# Design review: an antibody Fv against a KTSC domain-containing protein

The starting design is an antibody Fv that meets a KTSC domain-containing protein mainly through CDR-H2, CDR-H3 and CDR-L3. The target sequence may represent one domain of a larger protein.

Target: MSADFNRTLCARTIGTKTDMQPYRNLSGKSGVAAFEIGDDFVKVLFRDNPRVYVYSTPPIAIAKIEQMKGLALVGRGLATFISRNSDVRAGFS

Starting Fv: VH: EVQLVQSGAEVKKPGASVKVSCKASGYNFADSTMYWVRQAPGQGLEWIGEIKIPIGQTNFNEKFKSRATLTVDTSTSTAYLELSSLRSEDTAVYYCARSGYDQYWGQGTLVTVSS VL: DIQMTQSPSSLSASVGDRVTITCKASQNIDDYLAWFQQKPGKAPKGLIYSASNLQSGVPSRFSGSGSGTDFTLTISSLQPEDFATYYCQQFNSRQITFGQGTKVEIK

Computed backbone of the complex, before any changes:
């Protein structure tokens, strides 16, 4: 897959955010633009806003963070997962 | 044109609650983030909280966390701030703002809290 | 909480002057900083996002620079409509904070 195609879709939203990679957005309808995975966190950038949301363990359960990493890498279901998990939403920083 | 139109001025007594509405038009409300900010007379800007609408994620200034509620109605593209247990120091102009790359603000709602 | 300190608190300037306003964060905020303009009796208006990016419709005489803890808003040639109060805002942490504001007055 061409990196230029993905960069074009995310250029404005991730131009100054080092270490983030584009979210594939396989549904075509997700508001997630990019993410960064660390040992104990997932950082999420949404298309509407330059603000970066950090979801980490602690305070979020390790299993939930590991699920978020998987969904981010696949490019499907990350926003839905956050929407359906109040402990994830409450624990971001 | 992006527009945020807020409900009218309110006068409240200490201990009451107020609910300020913010009707949005001209953009995709359901995929957006709304900030709420207040400004006491002659003072600077104070952030109250935010709601990232597509995931229902709220985040509050710790000062307001126990008294503030942020909700939305996507069918009418309207955001709401409710602030309870009002005190005189809550007297301020309350603004909604679409957070983002291009920020847009409502016209403000004066809330006066007095005996 | 990340404290944002603006300097100066106020300044007087003439039309045509170059005006520089600074904003200092109490800790590193990378480039997660925005600038706003507010005229008396009106809502704030966005100028700059992510430290240096001009918001749509903002005149090119406005520019932002900086990263980390030290940030600058510059108006290259002050116009009559630029007399206002200017605020910086950090959005690096969960707790969003504003600077105290800088009032730009006519000399």
């Amino acid at each position: 897959m061409s990196a230029d195609f993905n960069r074009t879709l995310c250029a404005r939203t991730i131009g100054t955010k080092t270490d983030m990679q584009p979210y594939r957005n396989l549904s075509g309808k997700s508001g997630v633009a990019a993410f960064e995975i660390g040992d104990d966190f997932v950082k999420v950038l949404f298309r509407d806003n330059p603000r970066v949301y950090v979801y980490s363990t602690p305070p979020i359960a390790i299993a939930k963070i590991e699920q978020m990493k998987g969904l981010a890498l696949v490019g499907r279901g990350l926003a839905t997962f956050i929407s359906r998990n109040s402990d994830v939403r409450a624990g971001f920083s | 044109e992006v527009q945020l139109v807020q409900s009218g001025a309110e006068v409240k007594k200490p201990g009451a609650s107020v609910k300020v509405s913010c009707k949005a038009s001209g953009y995709n409300f359901a995929d957006s983030t709304m900030y709420w900010v207040r400004q006491a007379p002659g003072q600077g800007l104070e952030w109250i909280g935010e709601i990232k609408i597509p995931i229902g994620q709220t985040n509050f200034n710790e000062k307001f966390k126990s008294r503030a509620t942020l909700t939305v109605d996507t069918s009418t593209s309207t955001a709401y701030l409710e602030l309870s247990s009002l005190r005189s120091e809550d007297t301020a102009v309350y603004y909604c703002a679409r957070s983002g790359y291009d920020q847009y603000w409502g016209q403000g709602t004066l809330v006066t809290v007095s005996s | 909480d990340i404290q944002m300190t603006q300097s100066p608190s106020s300044l007087s300037a003439s039309v045509g002057d170059r005006v520089t306003i600074t904003c200092k964060a109490s800790q590193n905020i990378d480039d997660y900083l925005a600038w706003f303009q507010q005229k008396p009796g009106k809502a704030p208006k966005g100028l700059i996002y992510s430290a240096s990016n001009l918001q749509s419709g903002v005149p090119s005489r406005f520019s932002g620079s900086g990263s980390g803890t030290d940030f600058t808003l510059t108006i290259s040639s002050l116009q009559p409509e630029d007399f206002a109060t200017y605020y910086c805002q950090q959005f690096n942490s969960r707790q969003i904070t504003f600077g105290q504001g800088t009032k730009v007055e006519i000399k």

Binder residues are marked HC (heavy chain) or LC (light chain), numbered sequentially along each chain; unmarked residues belong to the target. All structures and binding effects come from computer models, with nothing measured.

HC Ile55 rests against the target's Phe46 and helical Ala79, Ile82 and Ser83, while HC Gln57 lies against Tyr55, Arg89 and Phe92. HC Thr33, Lys52, Ser99 and Tyr101 engage the target loop at Asp48 to Pro50. Next along that loop, Arg51 meets CDR-L3 and forms a salt bridge with HC Glu50.

Each mutant is built on and compared with the template, the best design so far.

## 1. CDR-L2 and CDR-L3

When LC Ser50Gln and LC Ser93Thr enter the template, predicted binding is greatly weakened. Glutamine only grazes target Lys17 and Pro50, and threonine keeps the backbone hydrogen bond to Arg51. However, LC Phe91 leaves Arg51, LC Tyr32 leaves Val52, and HC Glu50 loses its hydrogen bond to Tyr53, suggesting a wider disturbance. The template stays.

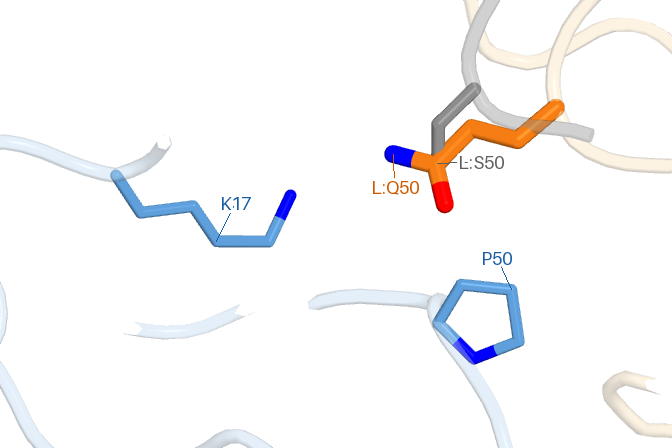
LC Ser50Gln beside target Lys17 and Pro50, with the old side chain gray, the new one orange and target residues blue. Throughout, dashed lines are the polar contacts of just the one model drawn; the text goes by what most predictions agree on, which may be fewer bonds.

## 2. CDR-H1 and CDR-H2

Introducing HC Thr33Leu and HC Ile55Phe sharply lowers predicted affinity. No reliable binding pose emerges. Leucine lacks the hydroxyl that threonine offers target Asp48, and phenylalanine may be too bulky for the site between Phe46 and the helix. Neither is kept.

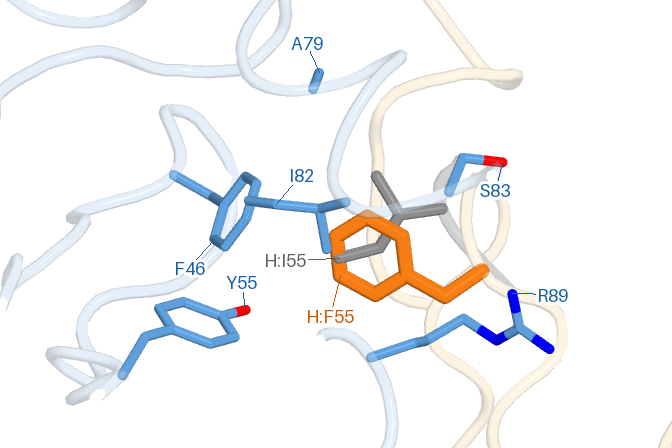
HC Ile55Phe with target Phe46, Ala79, Ile82 and Ser83.

## 3. CDR-H1, CDR-H2 and the LC framework

HC Tyr35Phe, HC Thr58Ile and LC Tyr49Trp together are predicted to be detrimental to binding. The HC replacements give up faint contacts with target Arg51 and Phe92, while tryptophan just reaches Arg12. HC Gln57 shifts its packing from Tyr55 to Tyr53. These small changes offer no clear cause, and the template stays.

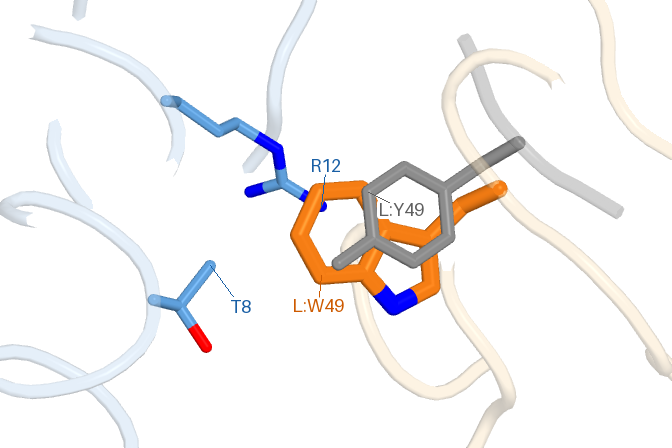
LC Tyr49Trp with target Thr8 and Arg12.

## 4. CDR-H2 and CDR-L1

For HC Lys52Ile, HC Ile55Val and LC Asp31Asn, the computed call is better. HC Ile52 gives up lysine's salt bridge to target Asp48 but still lies against Phe46 and Tyr53, aromatic neighbours that plausibly suit an uncharged side chain. HC Val55 retains the hydrophobic contacts without reaching Ser83, and LC Asn31 has no steady partner.

Elsewhere, HC Arg98 takes over the Asp48 salt bridge, HC Asp31 pairs with Arg47, and HC Thr33 switches to Asn49. All three replacements enter the template, their separate contributions unknown.

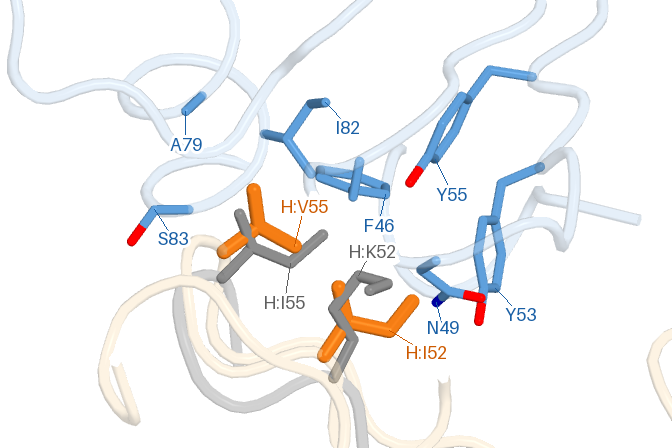
HC Ile55Val and HC Lys52Ile with target Phe46, Tyr53, Ala79 and Ile82.

## 5. CDR-H2 and CDR-H3

After HC Gly56Thr and HC Tyr101Asp, the Fv is expected to bind more loosely. Threonine gains a backbone hydrogen bond to target Arg89. Aspartate forms a salt bridge with Arg12 but abandons tyrosine's packing on Asp48, Asn49 and Pro50. The new polar contacts apparently do not compensate, and both replacements are dropped.

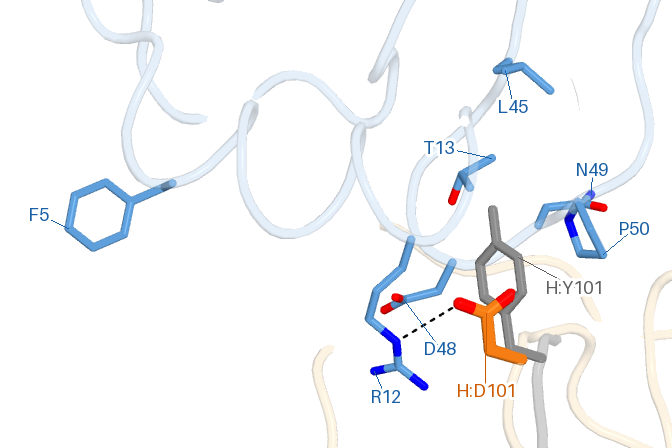
HC Tyr101Asp with target Arg12, Asp48, Asn49 and Pro50.

## 6. CDR-H2 and CDR-L3

HC Val55Phe, HC Asn59Asp and LC Ser93Arg are predicted to be strongly unfavorable for binding. The mutant cannot be placed confidently. Phenylalanine may again crowd the helix, though the others also add charges in awkward places: a negative one by target Phe92 and a positive one by Arg51. The template stays.

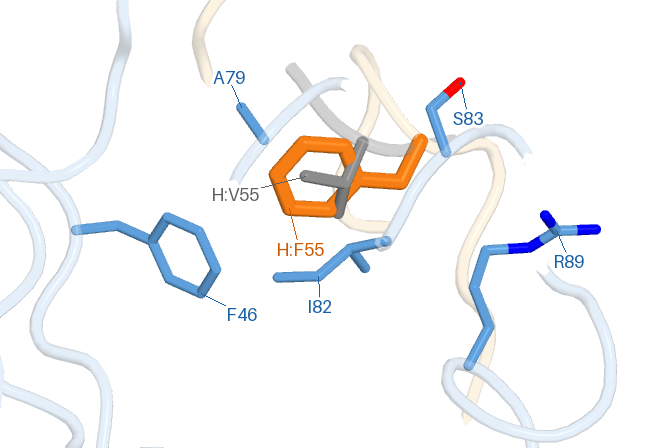
HC Val55Phe with target Phe46, Ala79 and Ile82.

## 7. CDR-H2, CDR-H3 and CDR-L3

When HC Gly56Arg, HC Gly100Lys and LC Gln95Asn are introduced, modelled binding is weakened. Arginine, like glycine, only brushes target Arg89, and the shorter asparagine loses a faint contact with Arg51. Lysine packs against Pro50, but may restrict a backbone that glycine leaves flexible beside Asp48 and Asn49. None is kept.

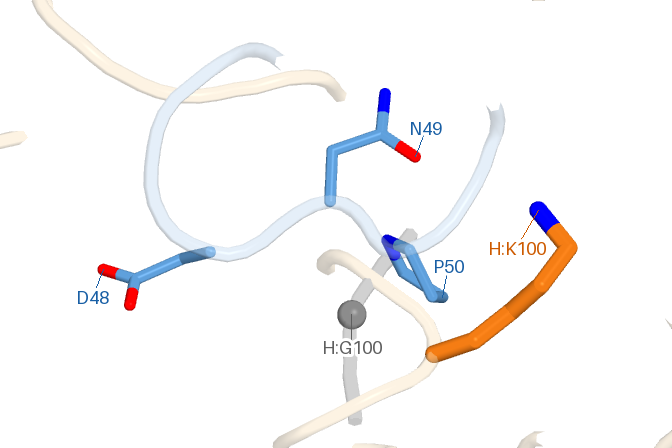
HC Gly100Lys with target Asp48, Asn49 and Pro50.

## 8. CDR-H2, CDR-L1 and CDR-L2

Introducing HC Gly56Arg, LC Tyr32His and LC Ser50Asn leaves predicted affinity about the same. Histidine trades tyrosine's packing on target Val52 for a glancing contact with Lys17; the other positions remain marginal. HC Arg56 therefore seems tolerable, which points toward its companions as the cause of the previous loss. The template stays.

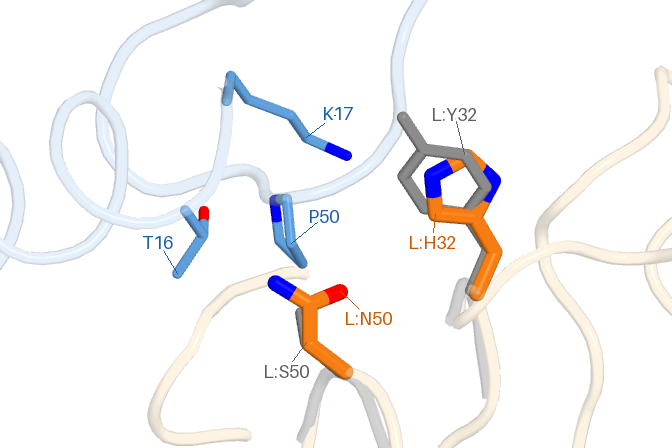
LC Tyr32His and LC Ser50Asn near target Lys17 and Pro50, with the old binder laid onto the new pose.

## 9. CDR-H2 and CDR-L3

HC Gly56Ala, HC Gln57Leu and LC Arg94Glu are predicted to be highly detrimental to binding. The model finds no dependable pose. Leucine cannot reproduce glutamine's hydrogen bond to target Tyr55, and glutamate reverses the charge of a side chain lying along Phe92. Either could matter, and the template stays.

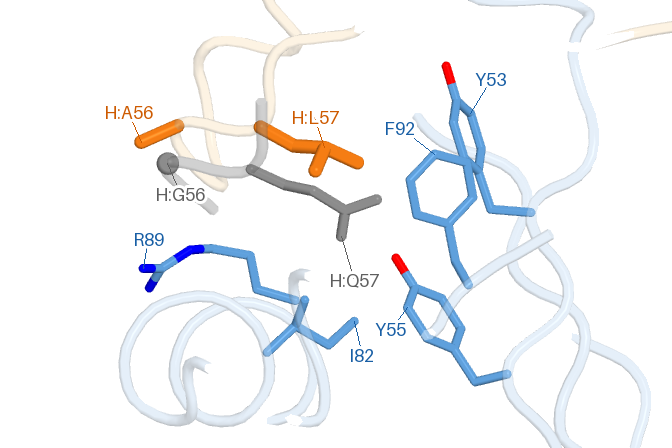
HC Gln57Leu and HC Gly56Ala with target Tyr55, Arg89 and Phe92.

## 10. CDR-H3 and CDR-L3

For HC Arg98Tyr, LC Phe91Tyr and LC Arg94Met, the computed call is worse. Both LC replacements preserve their contacts. HC Tyr98 exchanges the salt bridge to target Asp48 for a hydrogen bond and packing, while HC Tyr101 leaves that loop. The loss may lie there, despite new HC Tyr35 contacts with Asn49 and Arg51. None is kept.

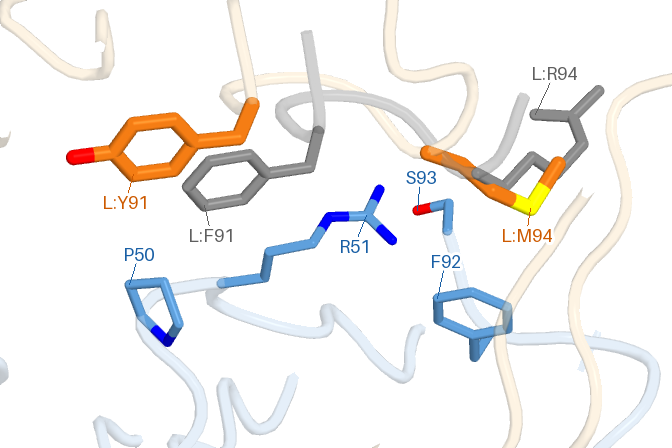
LC Arg94Met and LC Phe91Tyr with target Pro50, Arg51, Phe92 and Ser93.

## 11. CDR-H3 and CDR-L3

After HC Tyr101Ile, LC Phe91Ile and LC Ile96Tyr, the Fv is expected to bind more tightly. HC Ile101 leaves target Asn49 and Pro50, packs against Arg12, Thr13 and Asp48, and forms a main-chain hydrogen bond with Asp48. LC Tyr96 keeps isoleucine's packing on Arg51 and adds hydrogen bonds to Arg51 and Tyr53.

LC Ile91 releases Pro50, and both its backbone and that of LC Asn92 now bond to Arg51. This arrangement plausibly offsets Arg51's lost salt bridge to HC Glu50 and lost bond to the LC Arg94 backbone. All three replacements join the template.

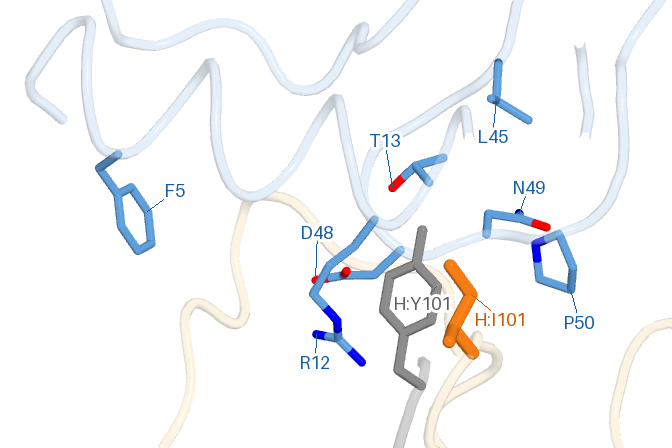
HC Tyr101Ile with target Arg12, Thr13, Asp48, Asn49 and Pro50.

## 12. CDR-H1 and CDR-L3

HC Thr33Ser and LC Tyr96Gly are predicted to be very unfavorable for binding. Serine keeps the hydrogen bond to target Asn49, whereas glycine removes the ring and hydroxyl that engage Arg51 and Tyr53, making it the likelier cause. The pose shifts, and HC Glu50 pairs with Arg51 again. The template stays.

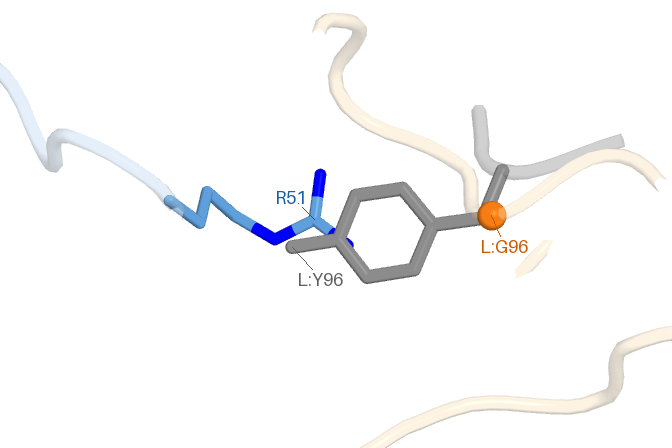
LC Tyr96Gly beside target Arg51, with the old binder laid onto the new pose.

## 13. CDR-H3 and CDR-L3

When HC Ile101Val and LC Ile91Leu are introduced, predicted binding is greatly weakened. Valine retains only the target Arg12 contact. Leucine scarcely reaches Arg51, and the backbone bonds to it from LC positions 91 and 92 disappear. Isoleucine's branching near the backbone may help shape CDR-L3 around this arginine. Neither replacement is kept.

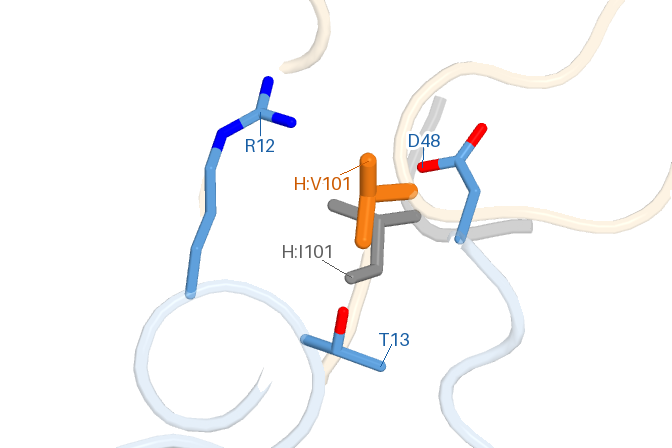
HC Ile101Val with target Arg12, Thr13 and Asp48.

## 14. CDR-H2 and CDR-H3

Introducing HC Thr58Ser and HC Ile101Leu sharply lowers predicted affinity. Serine loses a faint contact with target Phe92, and leucine has no steady partner, although HC Gly100 takes over the main-chain bond to Asp48. Perhaps more importantly, LC Ile91 and LC Asn92 lose their backbone bonds to Arg51 despite an unchanged light chain. The template stays.

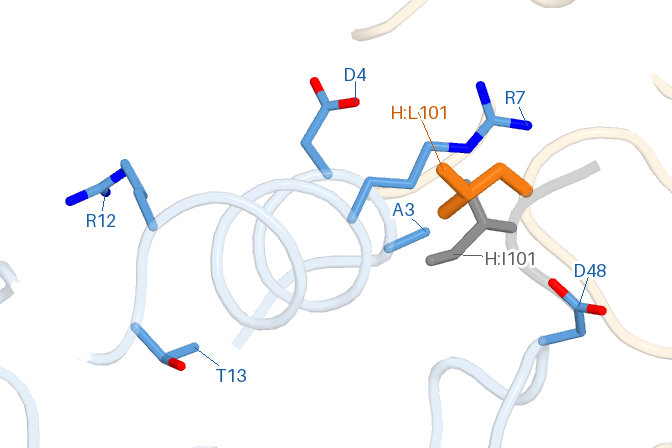
HC Ile101Leu with target Arg12, Thr13 and Asp48.

## 15. CDR-H2 and CDR-L3

HC Val55Ile and LC Tyr96Ile, both reversions to starting residues, are predicted to be highly detrimental. HC Ile55 touches the same target residues as valine. LC Ile96 still packs against Arg51 but cannot hydrogen-bond to it or Tyr53, and the LC Asn92 bond goes too. The missing hydroxyl seems the likelier cause, and the template stays.

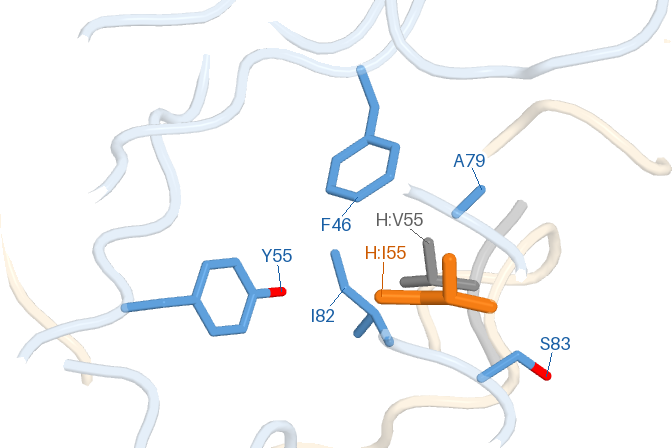
HC Val55Ile with target Phe46, Ala79 and Ile82.

## 16. CDR-H1, CDR-H2 and CDR-L3

For HC Asp31Pro, HC Ile52Ser and LC Asn92Val, the computed call is far worse. No convincing pose is found. Proline removes the charge that pairs with target Arg47, serine offers Phe46 and Tyr53 little hydrophobic surface, and valine might distort the backbone facing Arg51. Their effects cannot be separated, and none is kept.

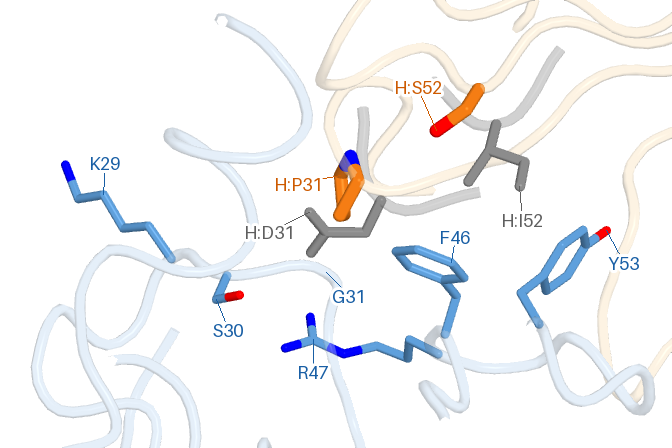
HC Asp31Pro and HC Ile52Ser near target Gly31, Phe46, Arg47 and Tyr53, with the mutant laid onto the earlier design's pose.

## 17. CDR-H2 and CDR-H3

After HC Gly56Tyr and HC Ile101Ser, the Fv is expected to bind more tightly. Tyrosine only skims target Arg89, serine has no steady partner, and HC Asp102 loses a salt bridge to Arg12. HC Gly100 assumes the main-chain bond to Asp48, as in the HC Leu101 mutant, but here CDR-L3 keeps its bonds to Arg51. The contacts do not explain the gain. Both replacements join the template.

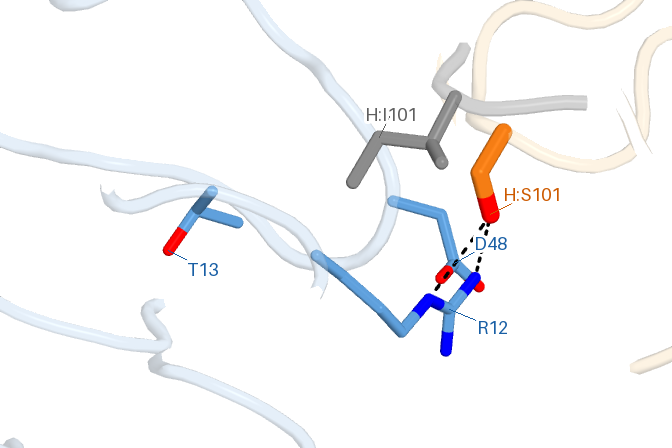
HC Ile101Ser with target Arg12, Thr13 and Asp48.

## 18. CDR-L2 and CDR-L3

LC Ser50Asn and LC Asn92Met are predicted to be unfavorable for binding. Asparagine only grazes target Lys17 and Pro50, and methionine preserves the backbone bond to Arg51. LC Tyr32, however, stops packing against Arg51, which may account for the loss. The template stays.

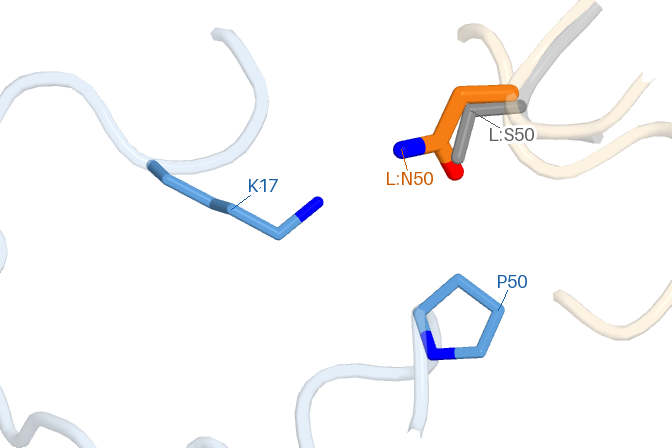
LC Ser50Asn with target Lys17 and Pro50.

## What this target wants

Mutant 17 is the best design, predicted to bind far better than the start, with a confidently modelled interface. It carries HC Lys52Ile, Ile55Val, Gly56Tyr and Tyr101Ser, plus LC Asp31Asn, Phe91Ile and Ile96Tyr.

Final Fv: VH: EVQLVQSGAEVKKPGASVKVSCKASGYNFADSTMYWVRQAPGQGLEWIGEIIIPVYQTNFNEKFKSRATLTVDTSTSTAYLELSSLRSEDTAVYYCARSGSDQYWGQGTLVTVSS VL: DIQMTQSPSSLSASVGDRVTITCKASQNIDNYLAWFQQKPGKAPKGLIYSASNLQSGVPSRFSGSGSGTDFTLTISSLQPEDFATYYCQQINSRQYTFGQGTKVEIK

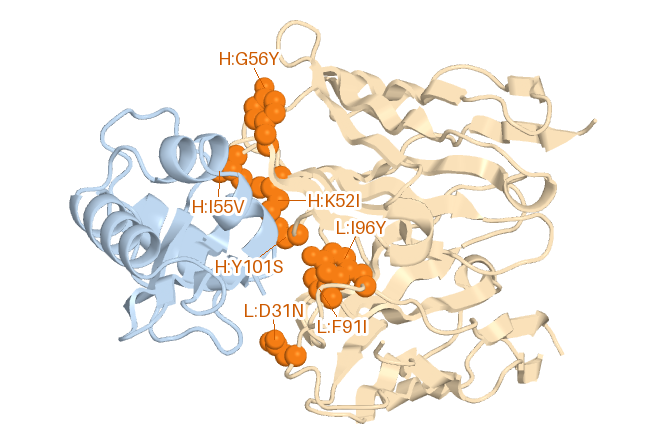
The final complex, with the target pale blue, the binder pale orange and side chains that differ from the start as orange spheres.

The predictions favor enclosing target Arg51 with LC Tyr32, LC Ile91, the backbone of LC positions 91 and 92, and LC Tyr96, whose hydroxyl can also reach Tyr53. Restoring the HC Glu50 salt bridge appears to be no substitute.

Against Phe46, Tyr53 and the helix, they favor compact aliphatic side chains, HC Ile52 and HC Val55. Around Tyr55 and Phe92, they favor keeping HC Gln57 and LC Arg94, which combine packing with hydrogen bonds. At Asp48 and Asn49, the preferred partners are the HC Gly100 backbone and the small polar HC Thr33. HC position 101 needs no direct contact and follows no simple size rule.

Because replacements come in groups, the cautions are inferences: the predictions disfavor phenylalanine at HC position 55, removing LC Tyr96, and even conservative changes that loosen CDR-L3's hold on Arg51.